The target is an Arf GTPase activating protein from Fungi incertae sedis.

Target sequence: MSTRFQRTADKSLNQKHAKILKTCLDRLENKYCADCKKKDPRWASWNLGIFVCITCSGTHRSMGTHISRVKSVDLDTWTPEQVENMVLWGNTKANLYWEANLENKRPPER

Starting minibinder sequence: SKLKKLKRKMRKQARKDFKAFKKRFRKVTKKLRKRKKKAKRLVRAAAGSGSKELKKAKKKLEQPIDMLVAAPRLRIRYKKQFELKMLMLA

The predicted pose of the binder on its target:
Amino acid sequence: MSTRFQRTADKSLNQKHAKILKTCLDRLENKYCADCKKKDPRWASWNLGIFVCITCSGTHRSMGTHISRVKSVDLDTWTPEQVENMVLWGNTKANLYWEANLENKRPPER
Amino acid sequence: SKLKKLKRKMRKQARKDFKAFKKRFRKVTKKLRKRKKKAKRLVRAAAGSGSKELKKAKKKLEQPIDMLVAAPRLRIRYKKQFELKMLMLA
Repeated sequence: MSTRFQRTADKSLNQKHAKILKTCLDRLENKYCADCKKKDPRWASWNLGIFVCITCSGTHRSMGTHISRVKSVDLDTWTPEQVENMVLWGNTKANLYWEANLENKRPPER
Repeated sequence: SKLKKLKRKMRKQARKDFKAFKKRFRKVTKKLRKRKKKAKRLVRAAAGSGSKELKKAKKKLEQPIDMLVAAPRLRIRYKKQFELKMLMLA
């Protein structure tokens, strides 16, 4: 009972989280990778609040988890705090906040 | 005070972490630039070959180029995180 009940509750929460993340990805600002602007990112840095493509997520992973903590929207299990942070931020707000002093160091265009 | 001493230790650790990040940043970007250079040579070598070999070589070139787009953005974001942490610990 408790184990089966816990699995049912976890599945329902995961389905709720997947719907929330899908809604985030439907917003225009999140349709493009926060780094390289490739369409339809399916990865996210949940501590930075940005959606990124799989290739850029690899760069994030290479730099260290204390800098950026990436998860797959499709394949990973998300905590409520991680999902809430993606709702709060998103690519436009997060890029403005984190990159406020980019006057002399513009991101490469693709 | 005990709080001031703890904050000083945390600031020292944060500076150490940022210095370590800069070293890792250089190491990762150097590797990506080498991969990009090797992939460019493969594309040139495959220019007169069949389309399958050329497509394979071009795919190898795309990855390091795309990964090098993310790296400077991560450095800027981490610098901001570091600066905010130092302000909090002042």

All structures and binding effects described here were computed rather than measured.

Trial 1 was K to E at position 60 with I to K at position 76: no predicted change in binding. Binder position 60 made no lasting contact with either side chain. The binder's I76 had rested against target E99, and K76 added a hydrogen bond to that residue's backbone, without net benefit for the pair. The starting design remained the incumbent, the best so far.

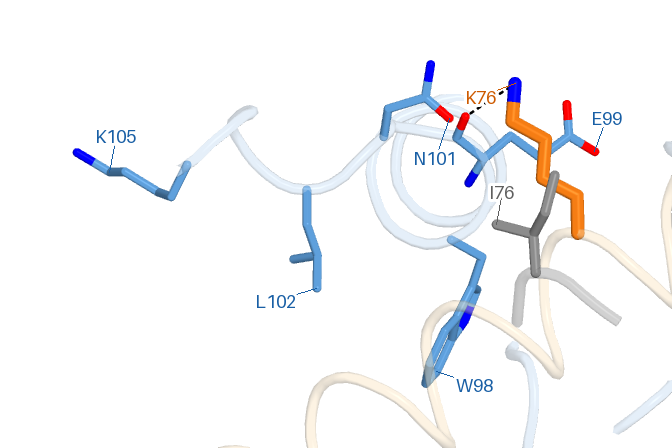
I to K at position 76 near target E99, with the old side chain gray, the new one orange and target residues blue. Each close-up shows one of several predicted models, with close polar atoms joined by dashes; the discussion ignores those that don't recur across predictions.

Trial 2 put R to Q at position 24 and I to R at position 76 in the binder: likely on par with the incumbent, by prediction. Binder Q24 preserved the arginine's hydrogen bond to the backbone of target S62, suggesting that charge was dispensable there. Binder R76 formed a salt bridge with target E99, while binder F21 lost touch with target M63. Neither edit was kept.

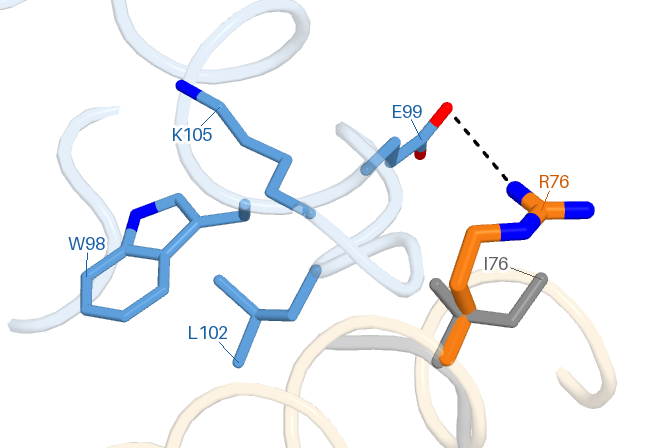
I to R at position 76, beside target W98 and E99.

For binding to the target, trial 3's I to F at position 65 and V to A at position 69 were predicted to be detrimental. Binder position 65 stayed out of steady contact, and A69 still touched target C36. Nearby, binder M67 stopped packing against target T59, and binder R73 lost its hydrogen bond to the backbone of target A34, though it gained packing against E99. The second helix may have sat less well, and the pair was dropped.

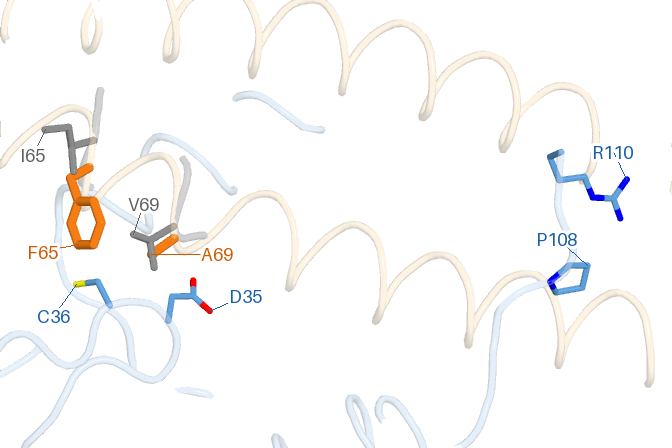
V to A at position 69 and I to F at position 65, with target D35, C36, P108 and R110.

With the incumbent as the baseline, trial 4's F to M at position 21 and V to W at position 28 sharply lowered predicted affinity. The binder's F21 and V28, on its first helix, had both leaned on target M63. The variant could not be placed reliably on the target. Tryptophan may have been too bulky for the valine's space, but losing the phenylalanine could also have mattered.

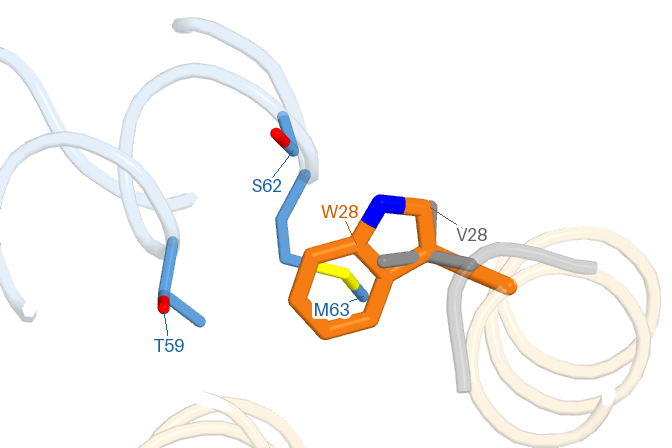
V to W at position 28, near target T59, S62 and M63.

After trial 5's R to S at position 24 and T to N at position 29, the binder was expected to hold the target far more loosely than the incumbent did. No dependable arrangement emerged. Binder T29 had only grazed target M63, whereas R24 had lain against it and bonded to the backbone of target S62. Serine was perhaps too short to do the same.

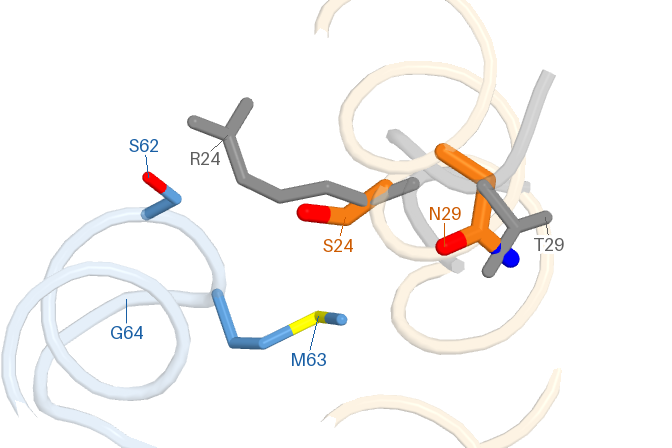
R to S at position 24 and T to N at position 29, with target S62, M63 and G64.

Against the target, trial 6's variant, V to E at position 28 with R to L at position 77, performed far worse than the incumbent in the predictions. Its placement was uncertain. Binder R77 had formed salt bridges with target D35 and E99 and a hydrogen bond with N95, none of which a leucine side chain can supply. Glutamate also put a charge where binder V28 had met the nonpolar target M63, so either edit could have done the damage.

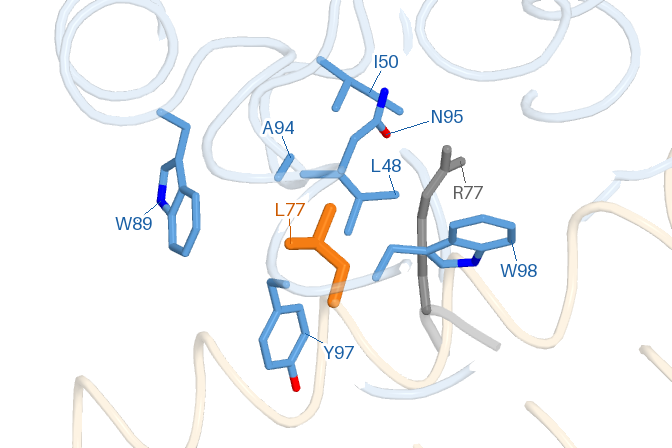
R to L at position 77, among target L48, I50, N95 and W98.

Trial 7 was G to K at position 48 with I to K at position 76: a better predicted binder, and the new incumbent. Binder K76 again bonded to the backbone of target E99, and binder R24 gained packing against target S62. Position 48 made no steady contact, but replacing a flexible glycine may have steadied the first helix. Because K76 had also appeared in the neutral trial 1, the difference probably lay in its companion edits.

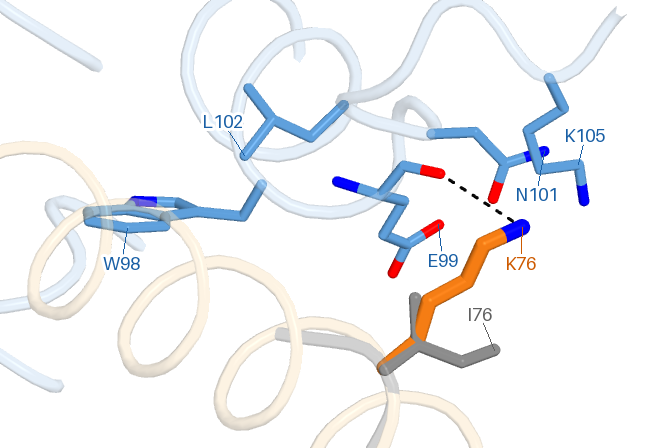
I to K at position 76, with target W98, E99 and L102.

Trial 8 put F to H at position 25 and K to N at position 80 in the binder: likely a better binder than the incumbent, as modelled. Binder H25 kept a ring against target M63. The binder's K80 had bonded to the backbone of target Y97, whereas N80 bonded to the backbones of W98 and A100 and still touched L102. A short amide plausibly suited that stretch of backbone, although neither edit was tested alone. Both were carried forward.

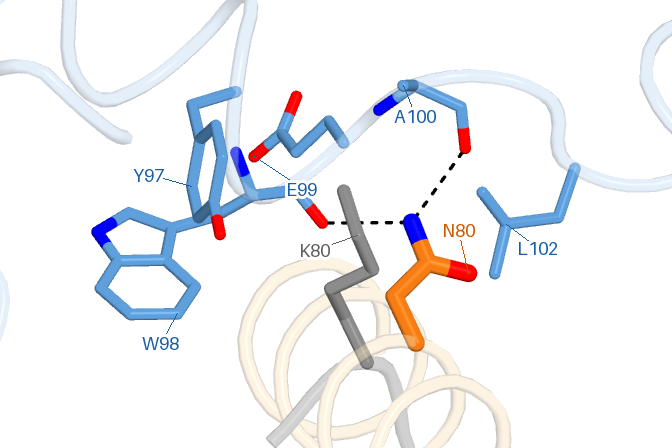
K to N at position 80, beside target Y97, W98, A100 and L102.

For binding to the target, trial 9's R to Y at position 24 and E to R at position 83 were predicted to be strongly detrimental. Binder Y24 kept the hydrogen bond to the backbone of target S62 but lost the one the incumbent made to M63. Binder R83 settled against target L102, which the glutamate had hardly reached. Such modest shifts did not explain so large a drop.

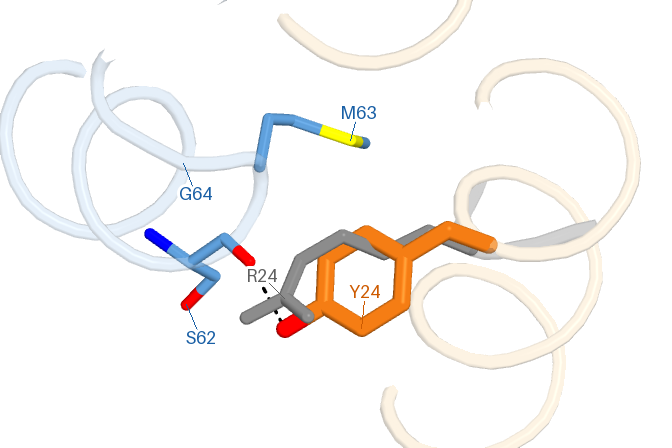
R to Y at position 24, near target S62, M63 and G64.

With the incumbent as the baseline, trial 10's R to Q at position 24 and E to L at position 83 left predicted affinity about level. Binder Q24 also lacked the bond to the backbone of target M63, so that loss alone was unlikely to explain trial 9. Binder L83 made a nonpolar contact with target L102, and binder L84 and M86 reached target Y97 and P107, respectively. Despite these additions, the incumbent stood.

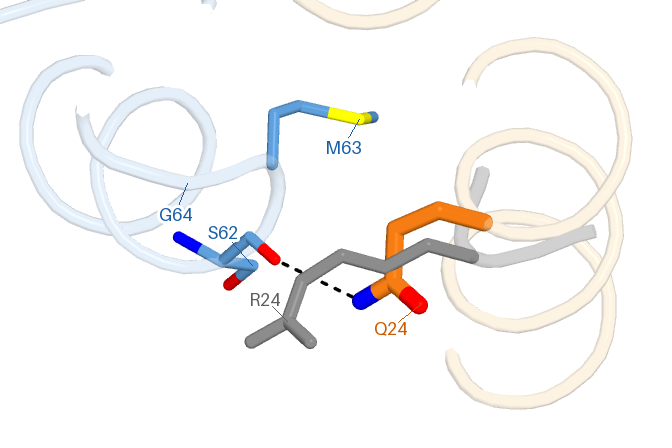
R to Q at position 24, near target S62, M63 and G64.

After trial 11's A to G at position 70, R to Y at position 73 and L to I at position 84, the binder was expected to hold on much more loosely than the incumbent. No reliable complex was found. Binder A70 had nestled among target D35, C56 and T59, while binder R73 had bonded to the backbones of target A34 and D35 and paired with E99. Glycine removed a methyl group and tyrosine a charge, both plausible costs. Reshaping binder L84, next to target L102, may have contributed too.

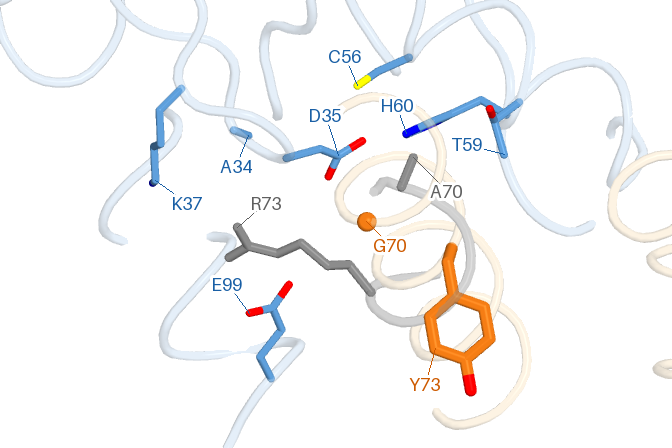
R to Y at position 73 and A to G at position 70, laid onto the earlier design's pose near target A34, D35, C56, T59 and E99.

Against the target, trial 12's variant, D to K at position 66 with M to R at position 67, was predicted to perform on par with the incumbent. Binder K66 replaced a salt bridge to target K38 with a close approach of like charges. Binder R67 hydrogen-bonded to target T59 and the backbone of G58. A loss and a gain may have cancelled, and neither edit was adopted.

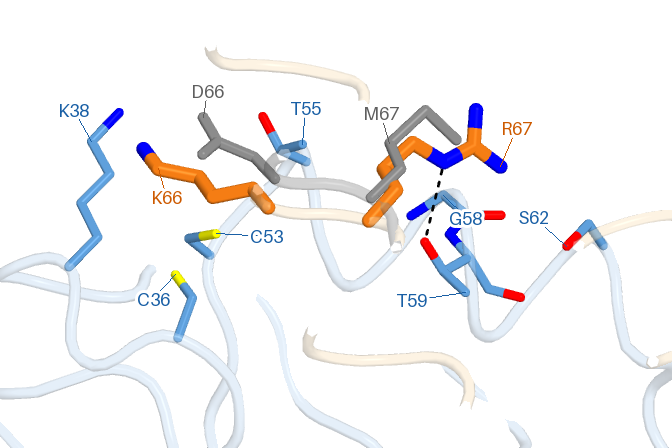
M to R at position 67 and D to K at position 66, with target K38, T55, G58 and T59.

Trial 13 was R to Y at position 77 with Y to W at position 78: a far worse predicted binder. Binder Y77 reached target L48 and I50 and still bonded to N95, but gave up the salt bridges to D35 and E99. Binder W78 added a bond to the backbone of target I67, and binder R73 picked up a salt bridge to target D35. These gains did not compensate, suggesting, with trial 6, that the charge at position 77 mattered.

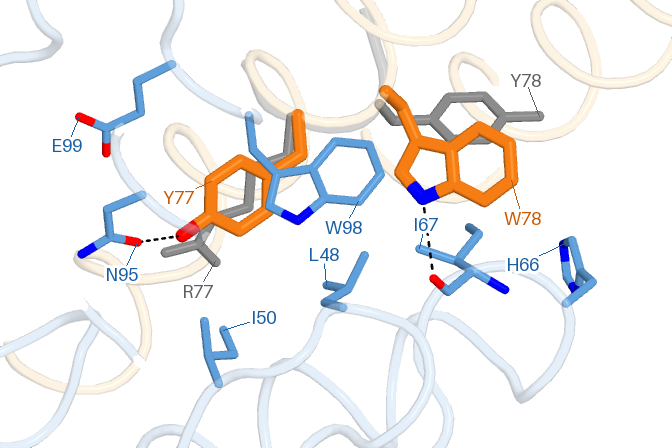
R to Y at position 77 and Y to W at position 78, among target L48, I50, I67, N95 and E99.

Trial 14 put K to A at position 76 and E to K at position 83 in the binder: likely a much poorer binder than the incumbent, by prediction. Binder A76 lost the lysine's contact with target E99 and only brushed W98. Binder K83 formed a salt bridge with target E103, to no avail. Shortening position 76 was one possible cause; another was positive charge at position 83, shared with trial 9.

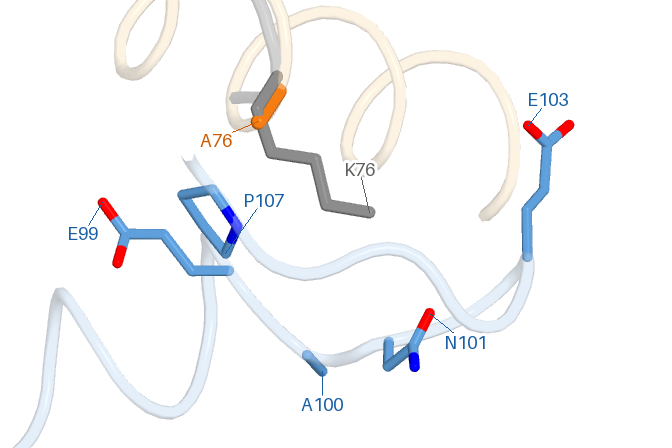
K to A at position 76, near target E99, A100 and E103.

For binding to the target, trial 15's Q to L at position 63 and Y to W at position 78 were computed to be detrimental. Binder position 63 only skimmed target T55 before and after, and W78 lay against target I67 as the tyrosine had. Binder D66 lost its contact with target T55. The contacts offered little explanation, although tryptophan at position 78 had now appeared in two poorer variants.

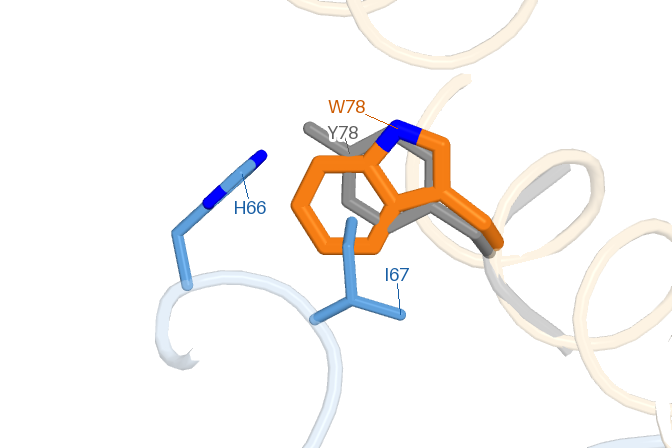
Y to W at position 78, beside target H66 and I67.

With the incumbent as the baseline, trial 16's N to K at position 80 and L to I at position 84 lowered predicted affinity. Binder K80 returned to the backbone of target Y97, surrendering the asparagine's bonds to W98 and A100. Binder position 84 moved its contact from target L102 to Y97. This supported the reading of trial 8, though the isoleucine could have shared the blame.

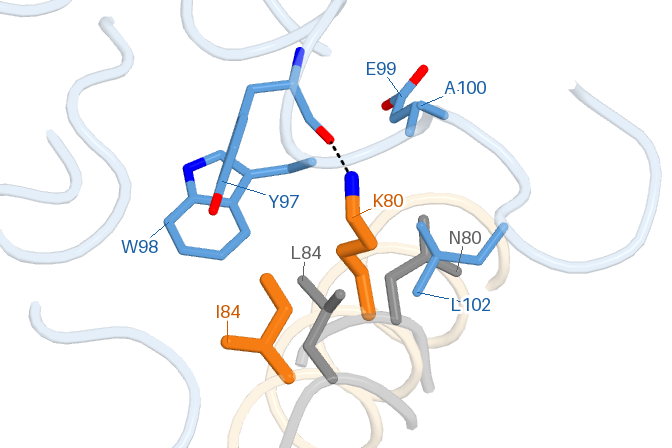
N to K at position 80 and L to I at position 84, with target Y97, W98, A100 and L102.

After trial 17's A to L at position 70 and N to D at position 80, the binder's predicted hold was far looser than the incumbent's. The variant had no trustworthy placement. Leucine may have overfilled the space binder A70 occupied against target D35, C56 and T59. Aspartate, unlike the binder's N80, had no side-chain amide to donate hydrogen bonds to the target's backbone carbonyls.

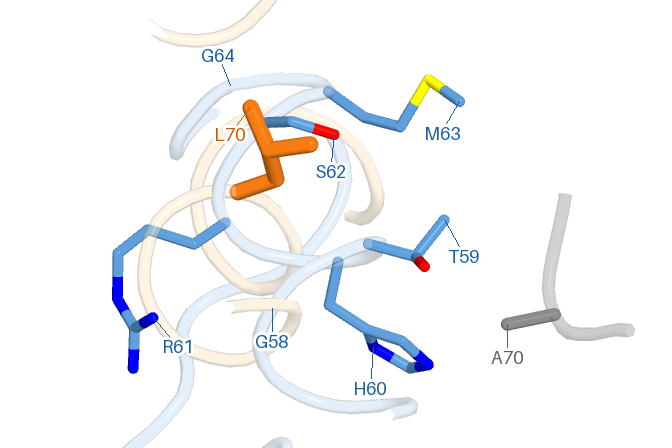
A to L at position 70, laid onto the earlier design's pose near target T59 and H60.

Against the target, trial 18's variant, with Q to E at position 63, E to L at position 83 and A to S at position 90, was predicted to perform better than the incumbent and replaced it. Binder L83 rested on target L102, which the glutamate had only grazed, while binder E63 and S90 merely brushed target T55 and P108, respectively. The leucine pairing was chemically sensible, but it had also appeared in the neutral trial 10, so it could not take sole credit.

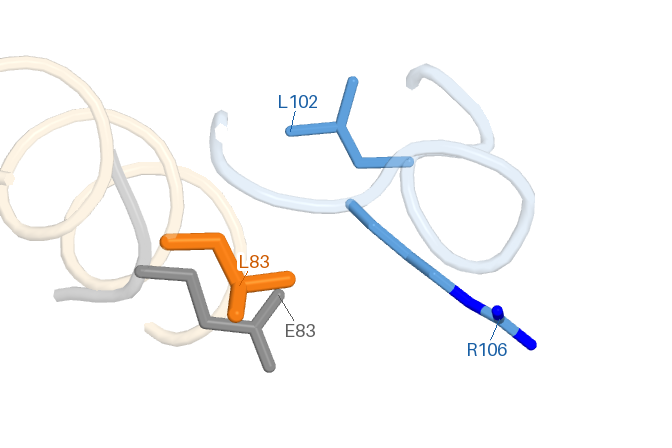
E to L at position 83, near target L102 and R106.

That variant was the best overall, carrying the edits of trials 7, 8 and 18. It was predicted to bind far better than the starting design, with a confidently modelled interface.

Final sequence: SKLKKLKRKMRKQARKDFKAFKKRHRKVTKKLRKRKKKAKRLVRAAAKSGSKELKKAKKKLEEPIDMLVAAPRLRKRYKNQFLLKMLMLS

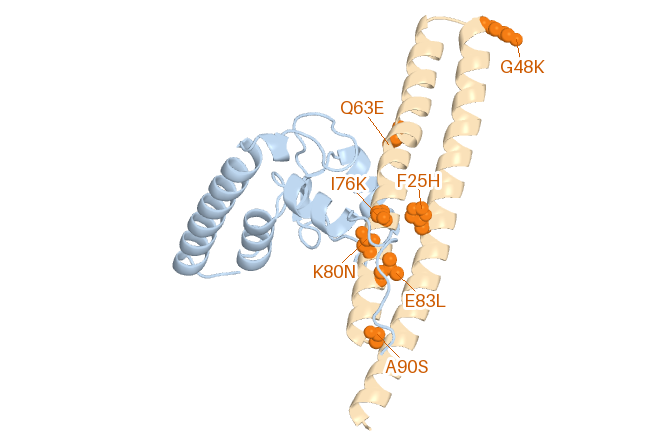
The whole final complex, with the target pale blue, the binder pale orange and the side chains that differ from the start as orange spheres.

The predictions favored an interface carried mainly by the binder's second helix: arginines at positions 73 and 77 facing target D35 and E99, and a small alanine at position 70, flanked by nonpolar M67, V69 and L74. Further along, they favored a side chain larger than alanine at position 76, asparagine at 80 for the target's backbone, and leucines at 83 and 84 against target L102. On the first helix, target S62 and M63 were suited by arginine or glutamine at binder position 24, a ring at 25 and a compact valine at 28, while binder F21 and Y78 covered target I67.

Since the edits always came in groups, the warnings are inferences. The predictions argued against replacing either central arginine, shrinking or enlarging A70, and putting bulk or charge at position 28. They also disfavored variants with serine or tyrosine at 24, tryptophan at 78, aspartate at 80, a positive charge at 83 or isoleucine at 84.